Biochemist: How does a nanobody grip a surface where charged, polar and greasy side chains sit side by side, when burying an unpaired charge is so costly? The target is a YhbY family putative RNA-binding protein from Bacillota.

Target: MLTNKQKKYLRSEAHSLNPIFQIGKDGTSTKQINSINDALKVKELIKVKLLGTCPQSINEVSIDICSKTRAEVVHIIGHTIILYKQSEKRIYKLP

Starting nanobody: DVQLQASGGGSVQAGGSLRLSCVASQNIDIHAVLGWYRQVPGSQRERVALIVEDSTVYAGSVEGRFTISRDNAKNSIYLQMNNLKPEDSAVYYCRASNNDDYWGQGTQVTVSS

A model of the two together, with the target as the first chain:
Amino acid sequence: MLTNKQKKYLRSEAHSLNPIFQIGKDGTSTKQINSINDALKVKELIKVKLLGTCPQSINEVSIDICSKTRAEVVHIIGHTIILYKQSEKRIYKLP
Amino acid sequence: DVQLQASGGGSVQAGGSLRLSCVASQNIDIHAVLGWYRQVPGSQRERVALIVEDSTVYAGSVEGRFTISRDNAKNSIYLQMNNLKPEDSAVYYCRASNNDDYWGQGTQVTVSS
């Protein structure tokens, strides 16, 4: 579980990142969740954006992704979720 | 529906090199998770390399010897395999995933002592 200090660090690191996933009309499908999990293995820290066509709320999307990938939410801003999951590469050195 | 066509496998002596290619029938989303996997009969497919945008990750057994790359203009994914070992022998599959999950048909790599 991320501490507040760790979340602050990761938010700072995420500031320059662009969303690499967009959740649209089909919501968080199994295939989308699996792709997100694989991207976390490569990058550890990613942004996911909800499109206006998404039938789920941002909280529902966050819960579905985190419960199935074991990622943690760093921050939610607008329609964007910042997700973190440590990988074997240990790309980010958490304080 | 995206079709992935893998090629470039073959037989090579240990220490040799091969370059695998995987061509998509349509443009691949630049944010897609692209990868190469391999499978020996009777085993589960194992992840060899992944690429997302410019970031890469490799299985420990191939790190420093294999390089995954992409050419978006050609809708292609590559795996450069150097210093090949007999334990690298397998069927290699390319994969592209985003909202959907697409697999290539596989290409056989055989490395002899």

Structural biologist: Every structure and outcome here comes from a prediction model, with no binding measurements behind it. Numbering runs sequentially along each chain, not by an antibody scheme, and all replacements are in the binder.

Biochemist: What comes of H to R at position 31, V to M at 52, S to N at 55 and Y to A at 58?

Structural biologist: A predicted loss. Neither the start nor this CDR1 and CDR2 variant is placed reliably on the target, so contacts cannot explain it.

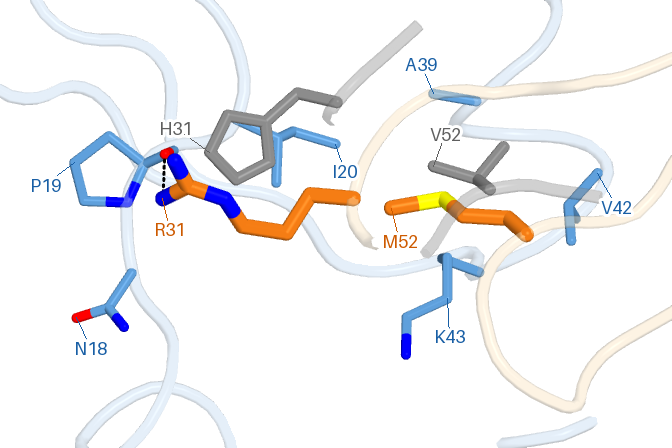
V to M at 52 and H to R at 31 near target I20 and V42, with old side chains gray, new ones orange and target residues blue. Here and below, any dashes link polar atoms that lie close in one sampled model; the description keeps to bonds found in a majority of the models.

Biochemist: And E to A at position 53, S to Q at 55, V to E at 57 and R to Y at 95?

Structural biologist: That scores below the start, again without a trustworthy binding arrangement.

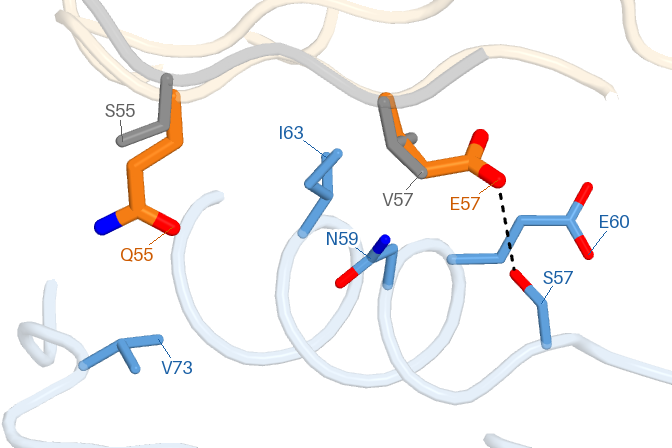
V to E at 57 and S to Q at 55, with target N59, E60 and I63.

Biochemist: What about D to S at position 29, V to A at 57 and S to R at 97?

Structural biologist: Essentially a tie, so the start stays. An interface does emerge, however. Binder A57 rests against target V42, while R97 in CDR3 lies along target N34 and S35 and pairs its positive charge with target D38.

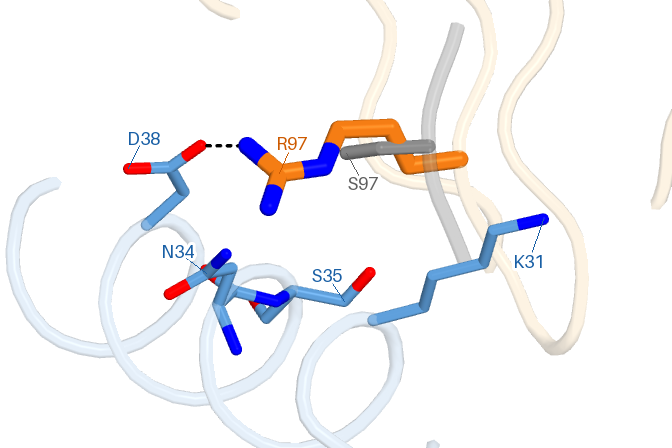
S to R at 97, with target N34, S35 and D38.

Biochemist: S to D at position 97, with D to L at 100?

Structural biologist: The predicted effect is negative. The placement of this CDR3 variant is too uncertain to suggest why.

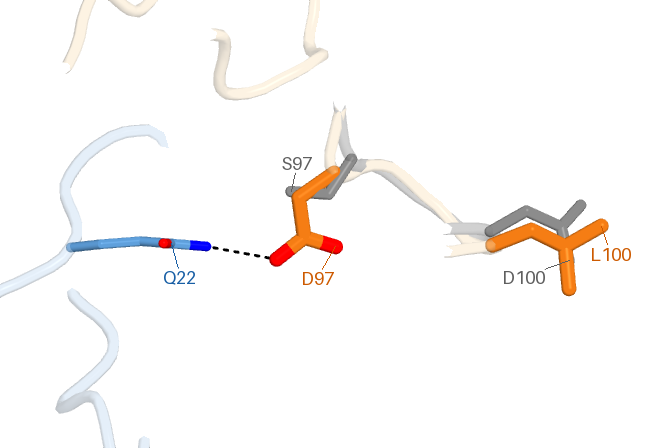
S to D at 97 and D to L at 100, with target Q22.

Biochemist: What does V to A at position 57 do alone?

Structural biologist: It is expected to help, and gives the best design so far. A57 in CDR2 meets target V42, and the binder now has a defined placement. Perhaps a methyl group lets the loop approach that helix more easily than branched valine does.

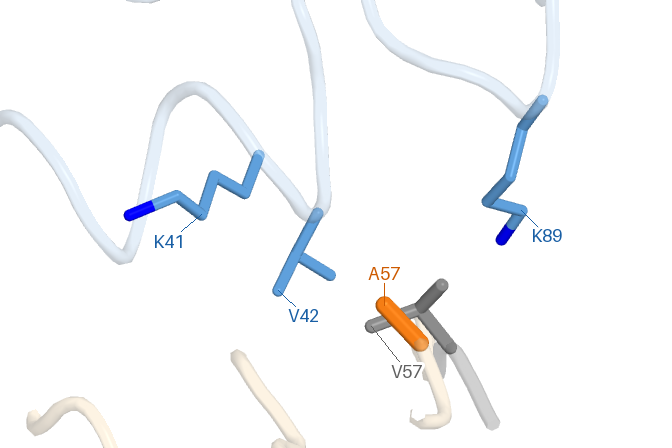
V to A at 57, with target K41, V42 and K89.

Biochemist: On that background, S to D at position 55 and T to A at 56?

Structural biologist: A large predicted gain, and both carry forward. Binder S55 only grazes target V42 and K43, whereas D55 forms a salt bridge with that lysine. Position 56 keeps its backbone hydrogen bond to target K89, and the backbone of binder N98 gains one to target S35. Charge pairing may contribute, but neither replacement is isolated.

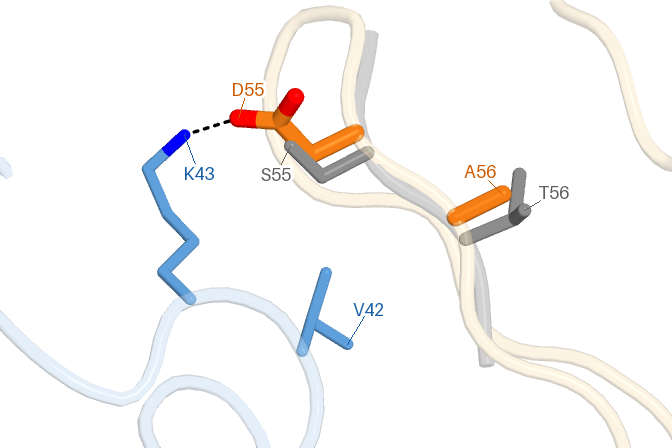
T to A at 56 and S to D at 55, with target V42 and K43.

Biochemist: Then D to S at position 55, S to W at 97 and D to E at 101?

Structural biologist: This scores far below the best design so far. In that design, binder D55 pairs with target K43, binder S97 hydrogen-bonds to target S35, and binder D101 leans on target K31. The variant has no dependable placement to compare.

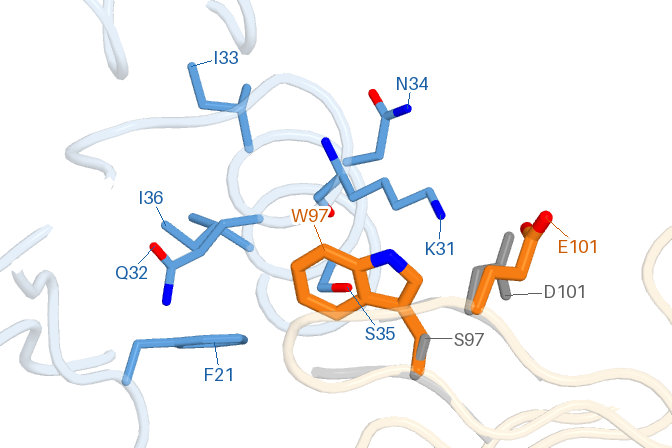
S to W at 97 and D to E at 101, overlaid on the earlier pose near target K31 and S35.

Biochemist: Suppose those same three replacements come with H to F at position 31.

Structural biologist: That outperforms the best design so far in silico, and all four are kept. Binder W97 spreads over target K31, Q32 and S35, hydrogen-bonding to the glutamine, and binder E101 pairs with target K31. Salt bridges from positions 55 and 95 disappear, but binder A32 and V33 reach target F21, and binder E53 reaches target I20.

Only F31 separates this from the previous variant, so it makes the difference here. Yet it has no consistent target contact, whereas H31 touches target I20. It may act indirectly by reshaping CDR1.

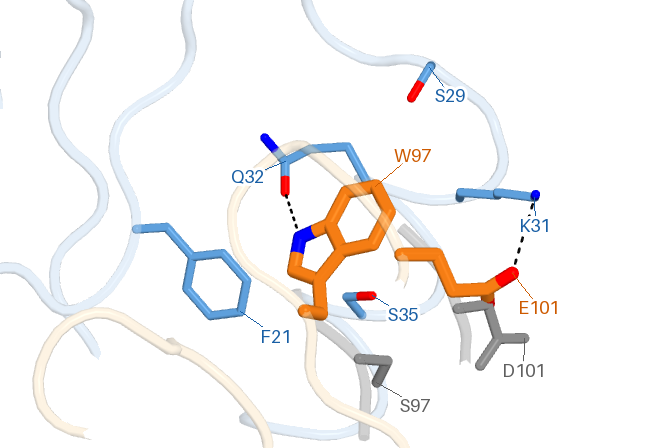
S to W at 97 and D to E at 101, with target K31, Q32 and S35.

Biochemist: How about D to S at position 29, W to K at 97 and E to D at 101?

Structural biologist: The predicted effect is positive, making this the best design so far. Binder K97 lies along target N34 and S35, hydrogen-bonds to the asparagine and forms a salt bridge with target D38. A flexible, positively charged side chain plausibly suits this polar, acidic stretch.

Binder V33 shifts from target F21 to target D38 and A39, and binder N98 gains a hydrogen bond to target Q32. Position 101 gives up its salt bridge, and position 29 stays off the interface. No single replacement can claim the gain.

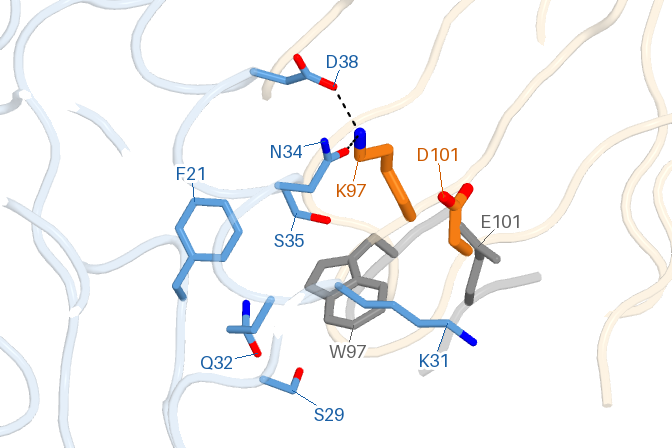
W to K at 97 and E to D at 101, with target K31, N34 and D38.

Biochemist: I to L at position 28, F to H at 31 and K to R at 97?

Structural biologist: A large predicted loss. Binder R97 still pairs with target D38 but lacks the hydrogen bond to target N34. Binder H31 returns to target I20, while binder A32 leaves target F21 and binder N98 loses its bond to target Q32. Position 28 makes no lasting contact either way. This fits an indirect role for F31 without proving it.

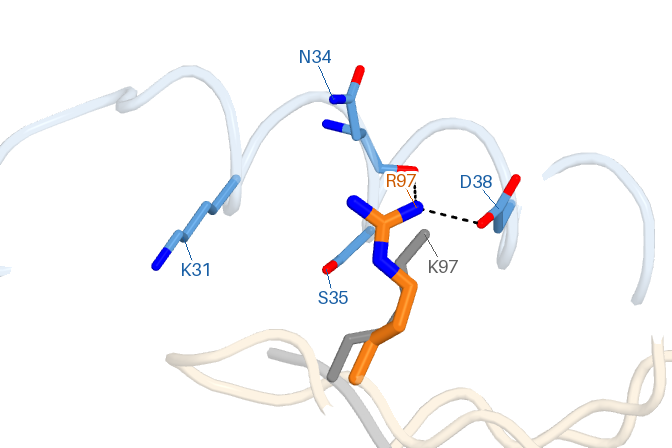
K to R at 97, with target N34, S35 and D38.

Biochemist: What happens with just R to L at position 95?

Structural biologist: The prediction hardly moves, and R95 stays. The arginine only brushes target N34 and D38, so there may be little to lose when leucine makes no regular contact. Elsewhere, binder D100 gains a salt bridge to target K31, and binder V33 leaves target S35.

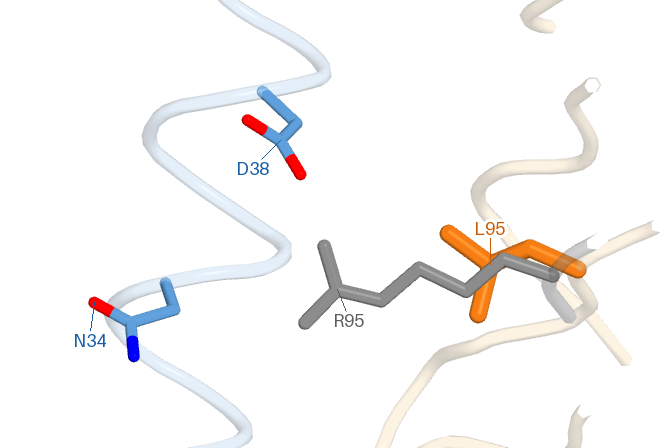
R to L at 95, with target N34 and D38.

Biochemist: And V to I at position 52?

Structural biologist: It is expected to hurt badly. Binder V52 nestles against target A39, V42 and K43, but with isoleucine the model cannot settle on a placement. One extra carbon doing so much suggests a tight fit against the helix.

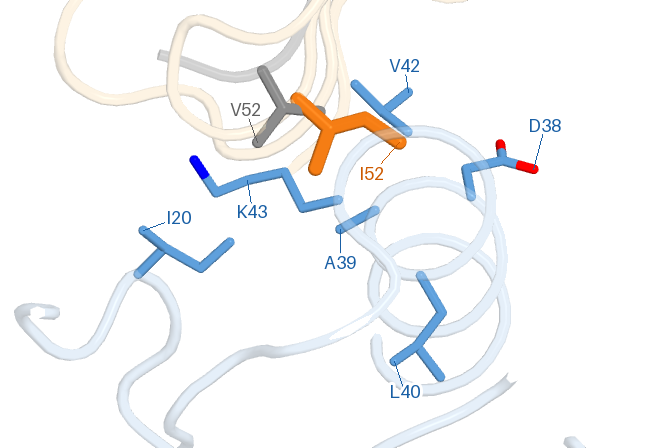
V to I at 52, overlaid on the earlier pose near target A39, V42 and K43.

Biochemist: Take A to L at position 32, L to V at 50, R to M at 95 and N to H at 98.

Structural biologist: The variant underperforms severely in silico and has no reliable placement. It alters binder A32 against target F21, binder L50 against target D38 and V42, and binder N98, which hydrogen-bonds to target Q32 and S35. The blame cannot be assigned to one replacement.

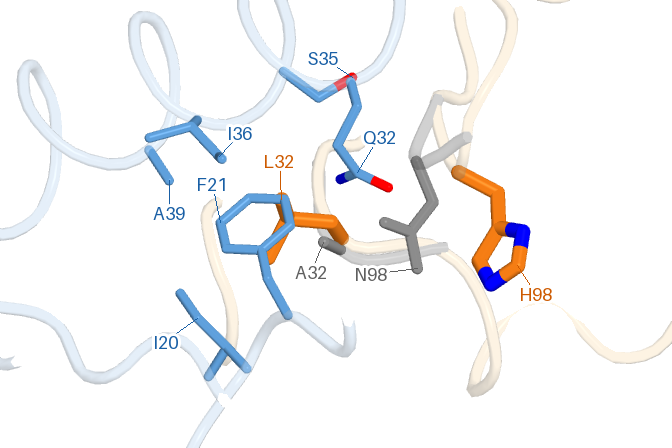
N to H at 98 and A to L at 32, overlaid on the earlier pose near target F21 and Q32.

Biochemist: What about K to Y at position 97 by itself?

Structural biologist: A predicted loss. Tyrosine covers target F21, K31, Q32 and S35 and hydrogen-bonds to the glutamine, but abandons lysine's bonds to target N34 and D38. Binder R95 takes over the salt bridge, while binder V33 and N98 lose contacts. Broader coverage apparently does not make up for the arrangement lysine supports.

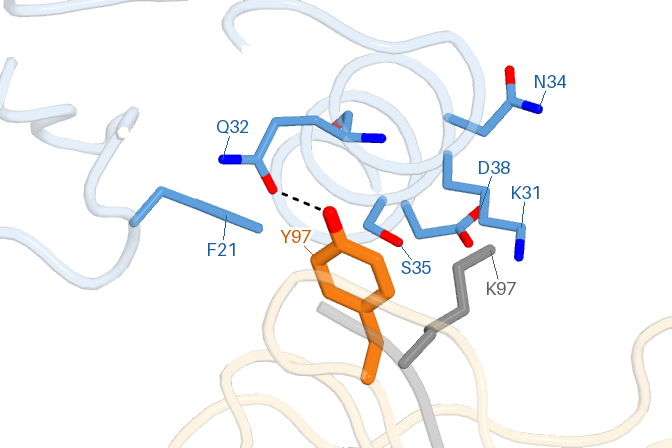
K to Y at 97, with target F21, Q32 and D38.

Biochemist: And K to R at position 97 alone?

Structural biologist: Arginine scores below lysine. It keeps the salt bridge with target D38, but its hydrogen bond goes to target S35 instead of N34, and binder V33 loses touch with that serine. I infer that the shape of the charged group matters as well as its sign.

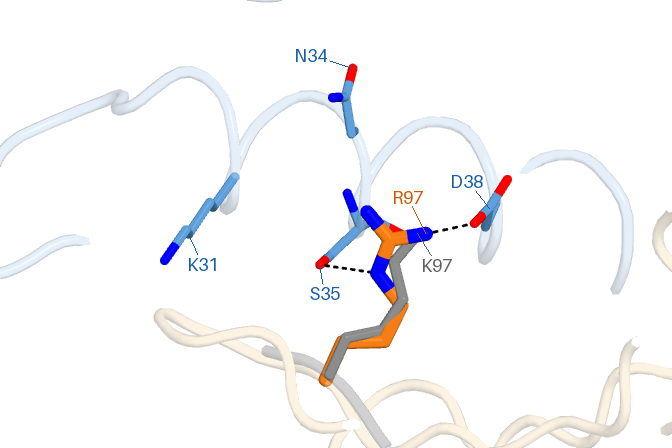
K to R at 97, with target K31, N34, S35 and D38.

Biochemist: I to L at position 28, S to N at 29, A to T at 56 and K to M at 97?

Structural biologist: The predicted effect is strongly negative. Uncharged methionine touches target S35 but cannot reproduce lysine's polar bonds, although binder Y37 and R95 now engage target D38. Positions 28 and 29 stay off the interface, and binder T56 only skims target V42 and K89. Losing lysine is a plausible cause, though not an isolated one.

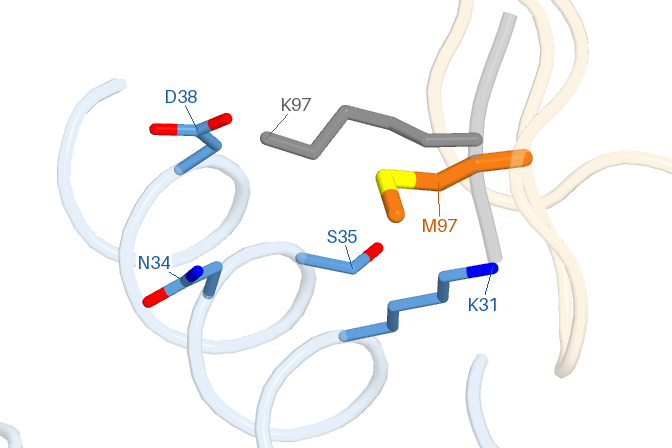
K to M at 97, with target N34, S35 and D38.

Biochemist: How do V to M at position 52, S to M at 55 and A to I at 57 fare?

Structural biologist: They score far below the best design so far. The binder adopts a different pose, with CDR2 leaving target A39, V42 and K43 for a patch around target N59, I63 and C66. The bulkier loop may no longer fit its original seat.

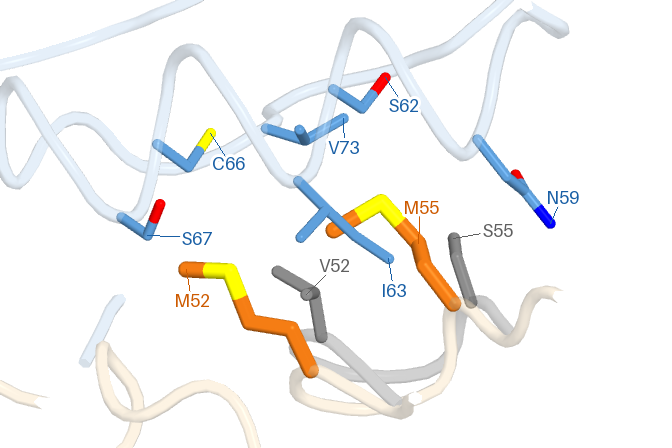
V to M at 52 and S to M at 55, with the old binder overlaid on the new pose near target I63 and C66.

Biochemist: A to T at position 56, A to V at 57 and K to Y at 97?

Structural biologist: Together they are expected to hurt greatly. Tyrosine again trades target N34 and D38 for the region around target F21 and Q32. The drop exceeds that of tyrosine alone, suggesting that branched side chains at 56 and 57 add a cost. Their contacts near target V42 change too little to explain it.

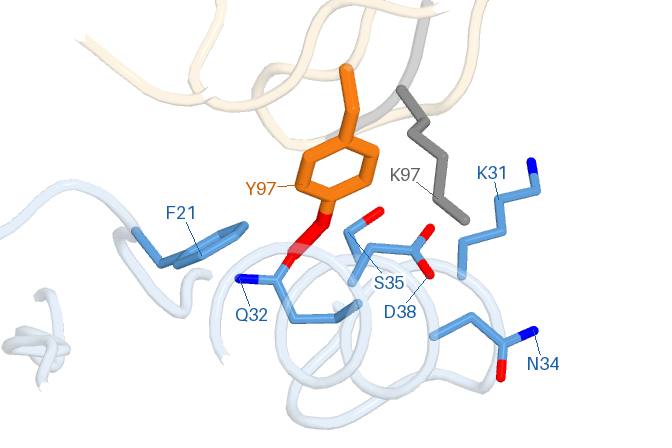
K to Y at 97, with target F21, K31, Q32 and S35.

Biochemist: And S to T at position 55, A to G at 56, N to A at 98 and D to E at 100?

Structural biologist: That underperforms in silico. Binder A98 keeps the backbone hydrogen bond to target S35 but has no amide side chain for target Q32. Binder E100 pairs with target K31, yet also approaches the like charge of target D26. Either drawback might outweigh the closer contact of binder T55 with target V42 and K43, and G56 may loosen the loop.

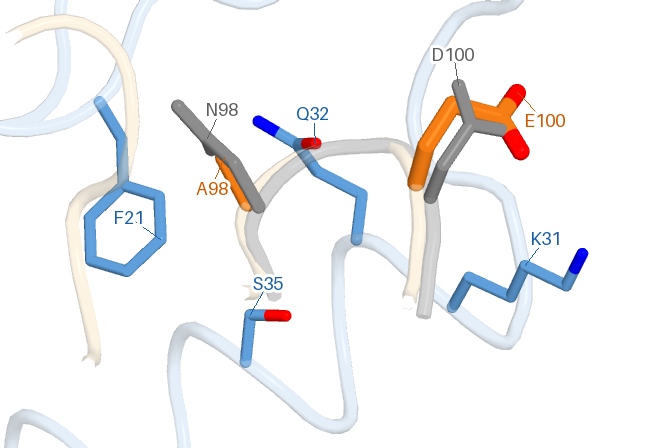
N to A at 98 and D to E at 100, with target K31, Q32 and S35.

Biochemist: Which design comes out best overall?

Structural biologist: The one carrying D to S at position 29, H to F at 31, T to A at 56, V to A at 57 and S to K at 97. It scores far above the start and has a confidently predicted interface.

Its sequence: DVQLQASGGGSVQAGGSLRLSCVASQNISIFAVLGWYRQVPGSQRERVALIVEDSAAYAGSVEGRFTISRDNAKNSIYLQMNNLKPEDSAVYYCRAKNNDDYWGQGTQVTVSS

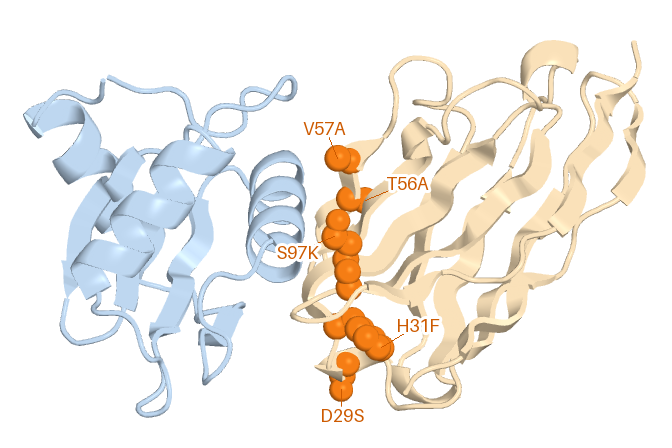
The whole final complex, with the target pale blue, the binder pale orange and side chains that differ from the start as orange spheres.

Biochemist: So what does this target want from a binder?

Structural biologist: The predictions favor a closely fitted nonpolar patch, binder L50, V52 and A57, around target V42, with binder A32 on target F21 and binder V33 against target S35, D38 and A39. In CDR3 they favor polar partners: lysine at 97 for target N34 and D38, and probably asparagine at 98 for target Q32. Binder E53 and framework E63 pair with target K43 and K89 respectively, though neither is tested alone. Phenylalanine at 31 seems to help indirectly.

They argue against enlarging position 52, against branching at 57 and perhaps 56, and against exchanging lysine at 97 for tyrosine or even arginine. More contact is not enough here: the modelled interface appears to reward side chains of just the size and reach that each spot allows.